Mutations at the interface of a minibinder with TonB

The site on the energy transducer TonB from Flavobacterium posed a mixed chemical problem: a binder had to cover exposed nonpolar side chains while accommodating nearby positive charges and the polar backbone of a strand. Structures and changes in binding were all computed, and none was measured in the laboratory.

Target sequence: MKIHTFLYFVFFLQFNCIAQVKTNQEYVTEFPPVSAADEMYNMSEIEVLPEFEGGIKAFYKYIANNYRYPNVESLKGRVYVEFVIEKDGSLADMKIIRDVGFGTGEEAIRVLQNCPKWKPGFFKGMPVRVRYTLPINISF

Starting binder, 91 residues: EELDFLEFIMEELEEVEEELEEDPDDEAARSHFYNLFPELIARAGEFEPEDVREAFKRLKSLFKKFGGEPNFMELADSMVYQIDKMMEELQ

Structure prediction before any mutation:
């Protein structure tokens, strides 16, 4: 079996997965509902994912290289920030979901505000707004 | 140390598992977990089937352990099955 056959199979499953996930995700979300006027999608609901240049690994490396960690002994935990990848690829609507104090959430926002534009996500051939949750590990 | 994509996904799934074991109601960790699955699906074809198979087995285990969306668990199981079938044909 050749890699091309595997690629076609994965594309087929990807399409089916996205459709099924939309239905089930409505059961488990605790976040505020998406405004109908600003149609916003979760990563699981779209056909083409938004992409930082070089992919998700490159994005996390960008965060690690630009994030200024606090100099506080024994501080450990994860910072979670939610943001929107807009139709033009810019990052907006940044919200600190969880931080560990000492400016850790605000620093995440600063790094995201300086972030290069992403390629936007697409659904039904149209660029869409996509909600994204970013973790940042703090270990001191 | 730079990780390839699959190593990155597996490492993040391990972190999410630890967080959900400490607090199964951790919605931020769960939201991050739901981001990792579509990332893997979108790029699964770029990797060797046996390597992707292990990532999907881990995802299935996490869905079974912490609940969530049954359709994700069924899809991960289907991916493992189909990859196993492909690997048998290559022998």
């Amino acid at each position: 079996m050749k890699i091309h056959t595997f690629l076609y199979f994965v594309f087929f499953l990807q399409f089916n997965c996205i459709a099924q996930v939309k239905t089930n995700q409505e059961y488990v979300t605790e976040f505020p509902p998406v405004s109908a006027a600003d149609e916003m999608y979760n990563m699981s609901e779209i056909e083409v994912l938004p992409e930082f240049e070089g992919g998700i690994k490159a994005f996390y490396k960008y965060i690690a290289n630009n994030y200024r960690y606090p100099n506080v002994e024994s501080l450990k935990g994860r910072v979670y920030v939610e943001f929107v990848i807009e139709k033009d690829g810019s990052l907006a609507d940044m919200k600190i979901i969880r931080d560990v104090g000492f400016g850790t959430g605000e620093e995440a926002i600063r790094v995201l505000q300086n972030c290069p534009k992403w390629k936007p996500g697409f659904f039904k051939g149209m660029p869409v707004r996509v909600r994204y949750t970013l973790p940042i590990n703090i270990s001191f | 140390e730079e990780l390839d994509f699959l190593e990155f996904i597996m490492e993040e799934l391990e972190e999410v598992e630890e967080e959900l074991e400490e607090d199964p109601d951790d919605e931020a960790a769960r939201s991050h977990f739901y981001n990792l699955f579509p990332e893997l699906i979108a790029r699964a074809g770029e990797f060797e089937p046996e390597d992707v198979r292990e990532a999907f087995k881990r995802l299935k285990s996490l869905f079974k352990k912490f609940g969530g969306e049954p359709n994700f668990m069924e899809l991960a199981d289907s991916m493992v099955y189909q990859i196993d079938k492909m690997m048998e044909e290559l022998q």

Each variant was built on the reference, the best design up to that point. All mutations were in the binder, and target residues are marked as TonB's.

The first variant had aspartate in place of Glu19, tyrosine in place of both Ile41 and Phe47, and histidine in place of Glu69. Glu19, in helix 1, had formed salt bridges with TonB Arg78 and Arg98 and a hydrogen bond with TonB Tyr80. This form was predicted to perform worse than the reference. No reliable binding arrangement emerged, though aspartate may have been too short to reach those partners.

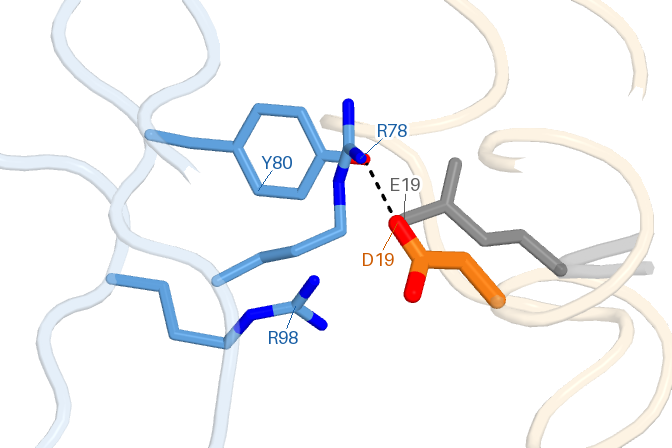
Aspartate (orange) in place of Glu19 (gray), with TonB Arg78, Tyr80 and Arg98 (blue). Here and below, any dashes link polar atoms that lie close in one sampled model; the text follows the consensus of the predictions, so the two can differ.

Next came asparagine in place of His32, isoleucine in place of Pro38, valine in place of Gln82 and threonine in place of Met86. In helix 2, His32 had rested against TonB Tyr80 and Pro135, and Pro38 against TonB Met43, Ser44 and Leu49. Modelled recognition was poorer. The binder could not be placed with confidence, leaving the cause unresolved.

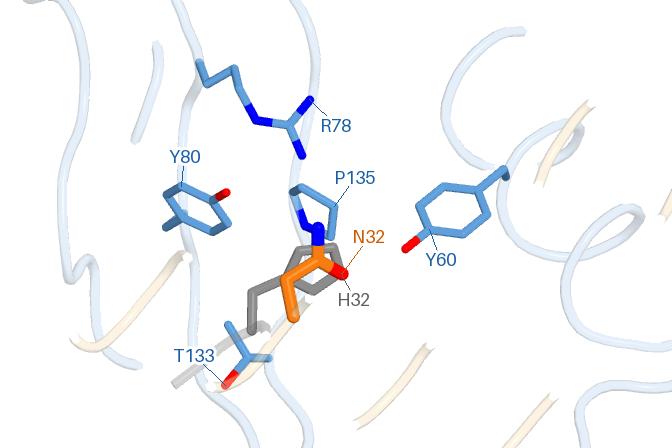
Asparagine in place of His32, with TonB Tyr80 and Pro135.

Another variant combined leucine in place of Glu19, valine in place of Ile41 and arginine in place of Asn71. Ile41 had touched TonB Gln14, and Asn71 had hydrogen-bonded to TonB Asn24. Predicted affinity declined. The complex was uncertain, but leucine could not have supplied the polar bonds of Glu19.

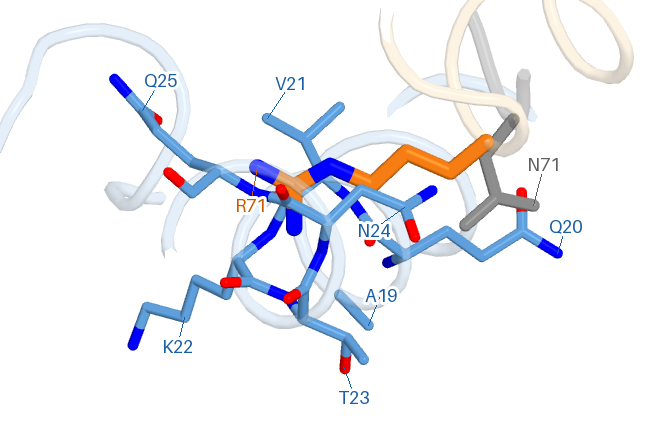
Arginine in place of Asn71, overlaid on the earlier pose, with TonB Asn24.

Glycine in place of Pro38 alone removed the ring lying against TonB Met43, Ser44 and Leu49. The computed verdict was impaired binding. No dependable pose was found, suggesting that this reference relied on the ring's packing or rigidity.

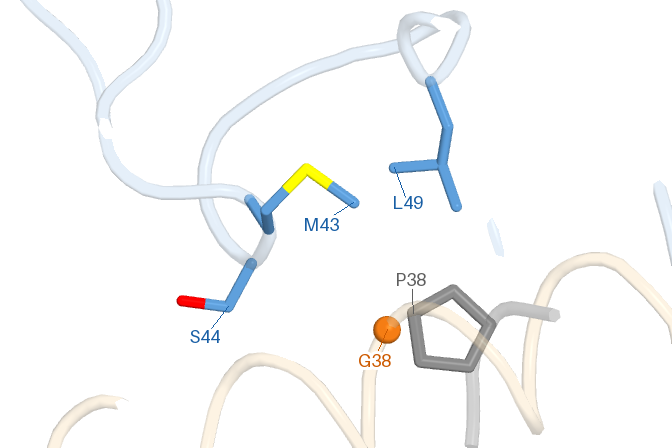
Glycine in place of Pro38, with TonB Met43, Ser44 and Leu49.

Glycine in place of Ala28 removed a helix 2 methyl group that had touched TonB Tyr80. Predicted binding improved, and this variant became the reference. Gly28 only grazed the target, while binder Glu27 gained contact with TonB Ile97. Losing the methyl group may have let the helix settle closer.

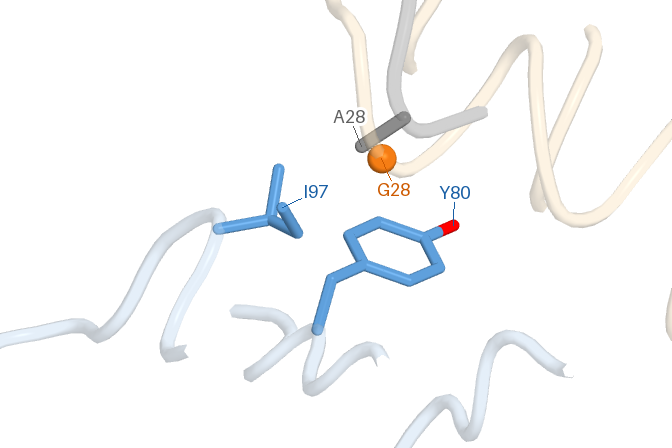
Glycine in place of Ala28, with TonB Tyr80 and Ile97.

The next variant had histidine in place of Phe5, serine in place of Glu19, isoleucine in place of Glu39 and valine in place of Ala44. Phe5 and Glu39 had both contacted TonB Ile56. This form performed worse in the prediction. His5 lay against TonB Lys57 instead, and Ser19 lacked the bonds to TonB Tyr80 and Arg98; either change could have contributed.

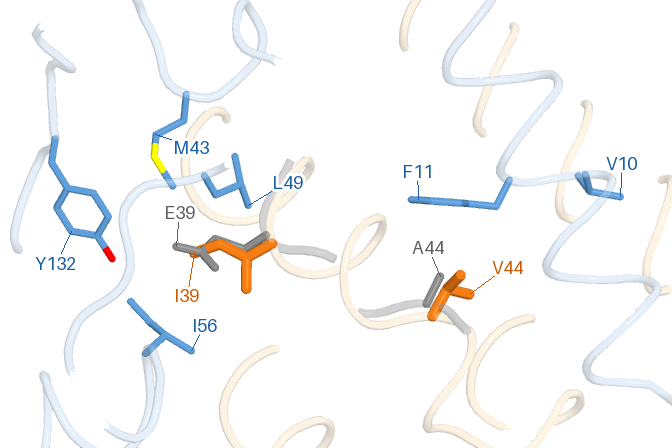
Isoleucine in place of Glu39 and valine in place of Ala44, with TonB Val10, Met43 and Ile56.

Tryptophan in place of Phe8 came with isoleucine in place of Tyr34, threonine in place of Asn35 and arginine in place of Gln82. Phe8 had met TonB Ile56 and Tyr60, and Gln82 TonB Phe9, while Tyr34 and Asn35 had made little contact. Modelled recognition improved, and all four mutations were carried forward. In a shifted pose, Trp8 kept the same partners, Ile34 reached TonB Asn42, and Arg82 had no stable contact. Thr35 nestled against TonB Met43 and Tyr132 and hydrogen-bonded to the backbone of TonB Thr133. Its methyl and hydroxyl groups plausibly suited this mixed surface, although no mutation was tested alone.

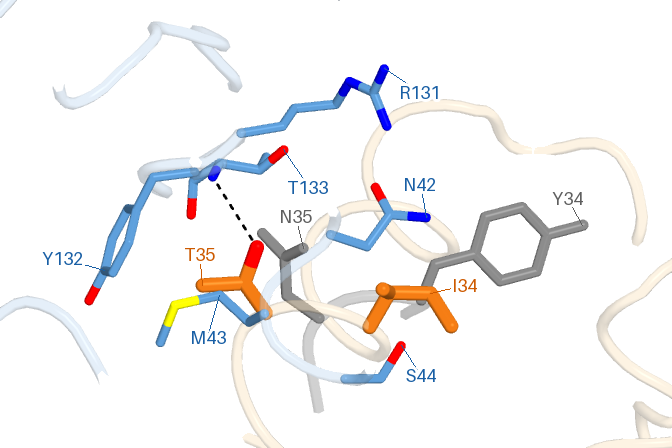
Threonine in place of Asn35 and isoleucine in place of Tyr34, with TonB Asn42, Met43, Tyr132 and Thr133.

Threonine in place of Ser31 added a methyl group where helix 2 met TonB Thr133. Predicted affinity fell sharply. Thr31 gained a hydrogen bond to that residue, but the binder moved, losing the backbone bond made by Thr35 and the packing of its Ile34 and Phe37. The extra bulk probably fitted poorly.

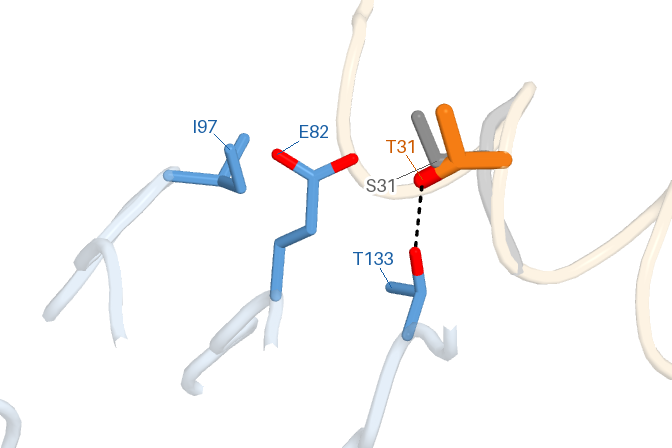
Threonine in place of Ser31, with TonB Glu82, Ile97 and Thr133.

A further variant had leucine in place of both Glu12 and His32, glutamate in place of Asp51 and valine in place of Leu75. Glu12, in helix 1, had formed a salt bridge with TonB Arg78. The computed verdict was severe impairment. The pose shifted, Leu12 met TonB Pro135, and Leu32 kept the histidine's partners. Losing the Glu12 bridge may have mattered, even though binder Glu15 and Glu19 now paired with that arginine.

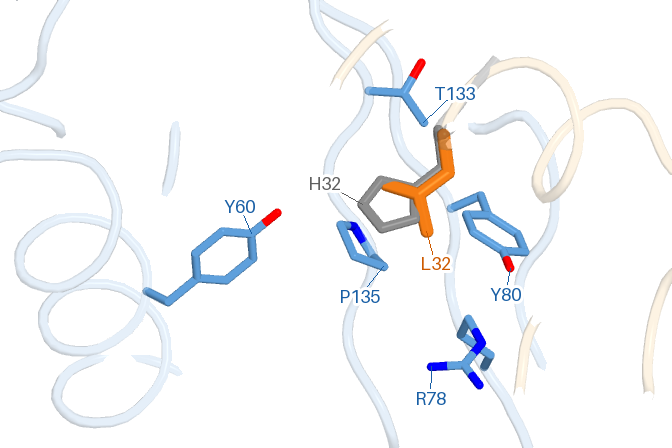
Leucine in place of His32, with TonB Arg78, Tyr80 and Pro135.

Glutamine in place of Glu12 was combined with arginine in place of Ala29, aspartate in place of Ser31 and glycine in place of Lys85. The first three positions had faced TonB Arg78, Tyr80 and Thr133, respectively. Predicted binding deteriorated greatly. Without a trustworthy complex, lost charge pairing and crowding along helix 2 remained only possible causes.

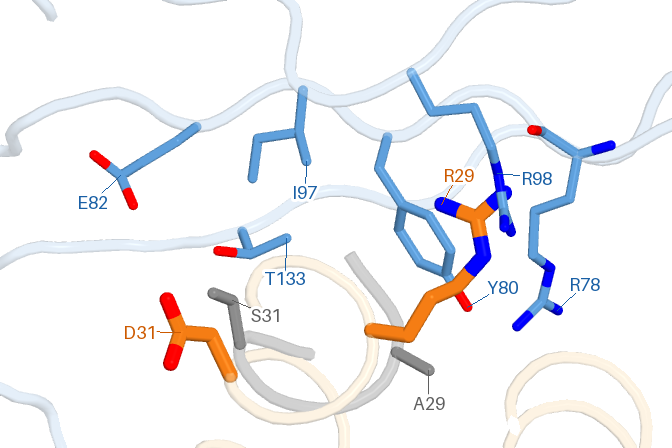
Aspartate in place of Ser31 and arginine in place of Ala29, overlaid on the earlier pose, with TonB Tyr80 and Thr133.

Next were valine in place of Glu1, isoleucine in place of Gly28, asparagine in place of Ser31 and lysine in place of Arg82. Of these, only Ser31 had made firm contact, with TonB Thr133. This form was predicted to perform worse. Ile28 reached TonB Tyr80, Ile97 and Arg98, but the binder shifted and its Glu19 no longer lay against that tyrosine. The larger side chains may have displaced helix 2.

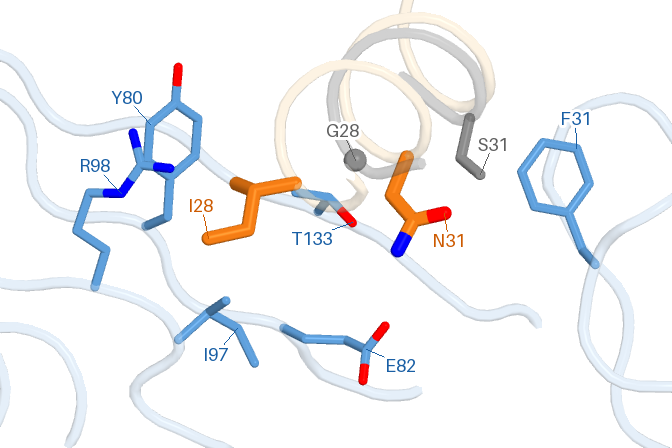
Isoleucine in place of Gly28 and asparagine in place of Ser31, with TonB Tyr80, Ile97 and Thr133 and the old binder overlaid on the new pose.

Lysine in place of Glu27 accompanied isoleucine in place of Glu74 and alanine in place of Glu88. Only Glu27 had engaged TonB, pairing with its Lys95 and touching its Ile97. Modelled recognition was far poorer. The salt bridge disappeared and the pose changed, consistent with repulsion between the lysines, although the other mutations also removed negative charge.

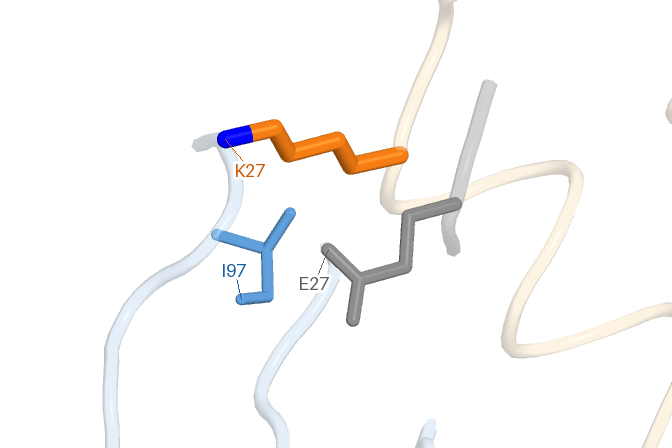
Lysine in place of Glu27, with TonB Ile97 and the old binder overlaid on the new pose.

Histidine in place of Glu39 came with tyrosine in place of Asn71 and isoleucine in place of Met87. Glu39, in helix 2, had touched TonB Met43 and Leu49; the others, in helix 4, had no lasting contact. Predicted affinity improved, and this variant became the reference. His39 kept those partners, reached TonB Ile56 and hydrogen-bonded to TonB Tyr132, while Tyr71 and Ile87 stayed unengaged. A polar ring likely suited this nonpolar patch better than a carboxylate, though its effect was not isolated.

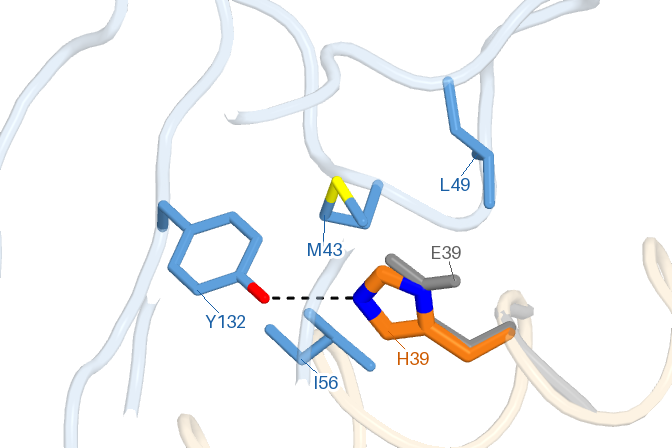
Histidine in place of Glu39, with TonB Met43, Leu49, Ile56 and Tyr132.

Threonine in place of Asp4 altered a loop residue with no stable partner. The computed verdict was essentially no change, and the reference was retained. Thr4 brushed TonB Lys57, and binder Leu3 gained a backbone hydrogen bond to it, apparently of little value.

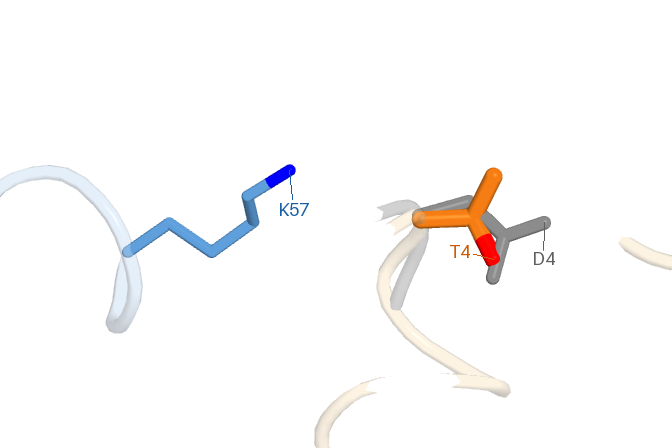
Threonine in place of Asp4, with TonB Lys57 and the old binder overlaid on the new pose.

Another variant had glycine in place of both Ser31 and Pro38, and leucine in place of His32, altering contacts that included TonB Thr133, Met43 and Tyr80, respectively. Predicted binding stayed about level, and the mutations were not kept. Both glycines made only faint contact, while Leu32 covered TonB Tyr80 and Pro135. In the shifted pose, binder Glu2 paired with TonB Lys57. The accompanying mutations or earlier gains may have offset the previously costly loss of proline.

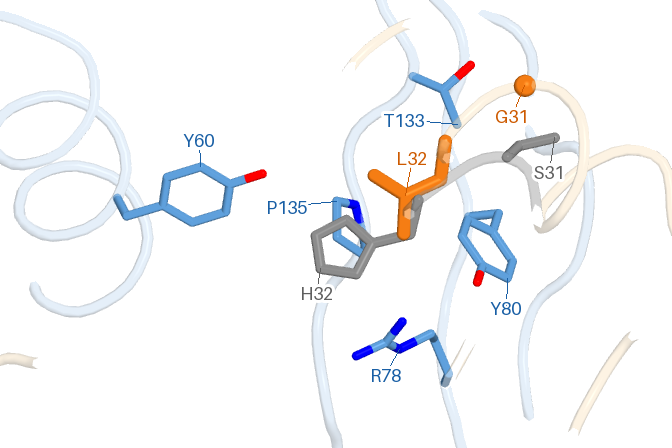
Leucine in place of His32 and glycine in place of Ser31, with TonB Tyr80, Thr133 and Pro135.

Tyrosine in place of Phe5, methionine in place of Ser31 and valine in place of Pro38 changed residues lying against TonB Ile56, Thr133 and Met43, respectively. This form performed worse in the prediction. Tyr5 gained hydrogen bonds to TonB Glu51 and the backbone of TonB Ile56, and Val38 kept the proline's partners. However, the binder moved and its Thr35 lost the bond to TonB Thr133, again suggesting crowding at binder position 31.

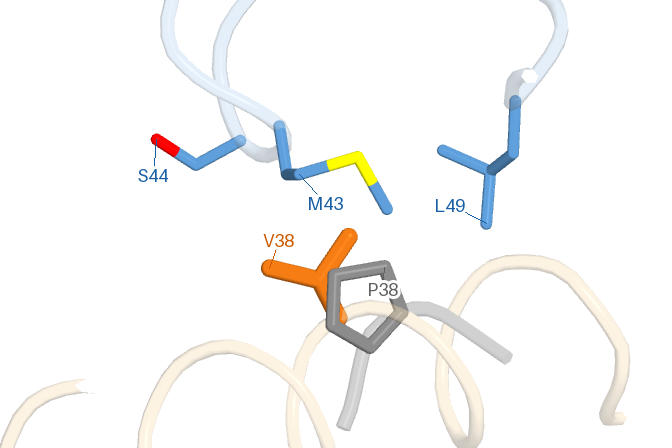
Valine in place of Pro38, with TonB Met43, Ser44 and Leu49.

Glutamine in place of Glu19 neutralized a residue bonded to TonB Tyr80 and Arg98. Modelled recognition roughly equalled that of the reference, which was retained. Gln19 lost the salt bridge but preserved the packing and hydrogen bond with the tyrosine, suggesting that reach and polarity mattered more than charge.

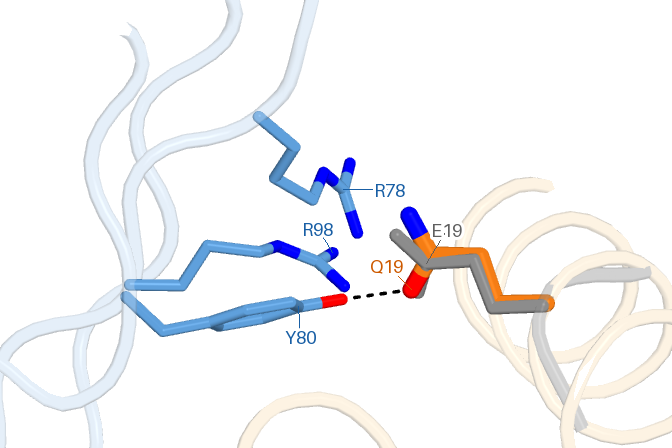
Glutamine in place of Glu19, with TonB Tyr80 and Arg98 and the old binder overlaid on the new pose.

Lysine in place of Glu17 reversed a helix 1 charge that had no persistent target contact. Predicted affinity declined steeply. Lys17 also lacked a partner, yet the binder shifted, and its Phe37 and Ala42 lost their hold on TonB Ser44 and Leu49. Local contacts did not explain this; longer-range repulsion was one possibility.

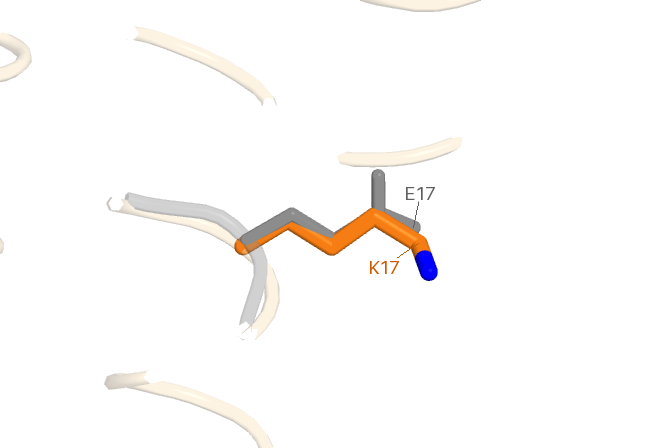
Lysine in place of Glu17, with no TonB residue close enough to be drawn.

The best design overall was predicted to bind far better than the start, with a confidently modelled interface. It carried tryptophan in place of Phe8, glycine in place of Ala28, isoleucine in place of Tyr34, threonine in place of Asn35, histidine in place of Glu39, tyrosine in place of Asn71, arginine in place of Gln82 and isoleucine in place of Met87.

Final sequence: EELDFLEWIMEELEEVEEELEEDPDDEGARSHFITLFPHLIARAGEFEPEDVREAFKRLKSLFKKFGGEPYFMELADSMVYRIDKMIEELQ

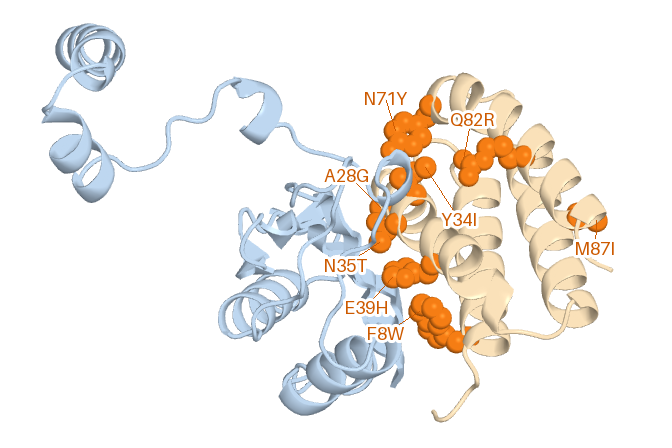
The final complex, with TonB in pale blue, the binder in pale orange and side chains that differ from the start as orange spheres.

The predictions favored an interface carried by binder helices 1 and 2. On helix 1, this meant aromatic residues at positions 5 and 8 against TonB Ile56, an acid at 12 for TonB Arg78, and glutamate or glutamine at 19 for TonB Tyr80. On helix 2, they favored glycine at 28, nothing larger than serine at 31, and a side chain at 32 able to cover TonB Tyr80 and Pro135. Binder Ile34, Thr35 and His39, each supported only in combination with other mutations, joined Pro38 around TonB Met43, with Thr35 and His39 supplying hydrogen bonds as well as packing. The predictions disfavored bulk at binder positions 28 and 31, lysine at 17 and probably at 27, and new contacts gained at the cost of the bond to the backbone of TonB Thr133.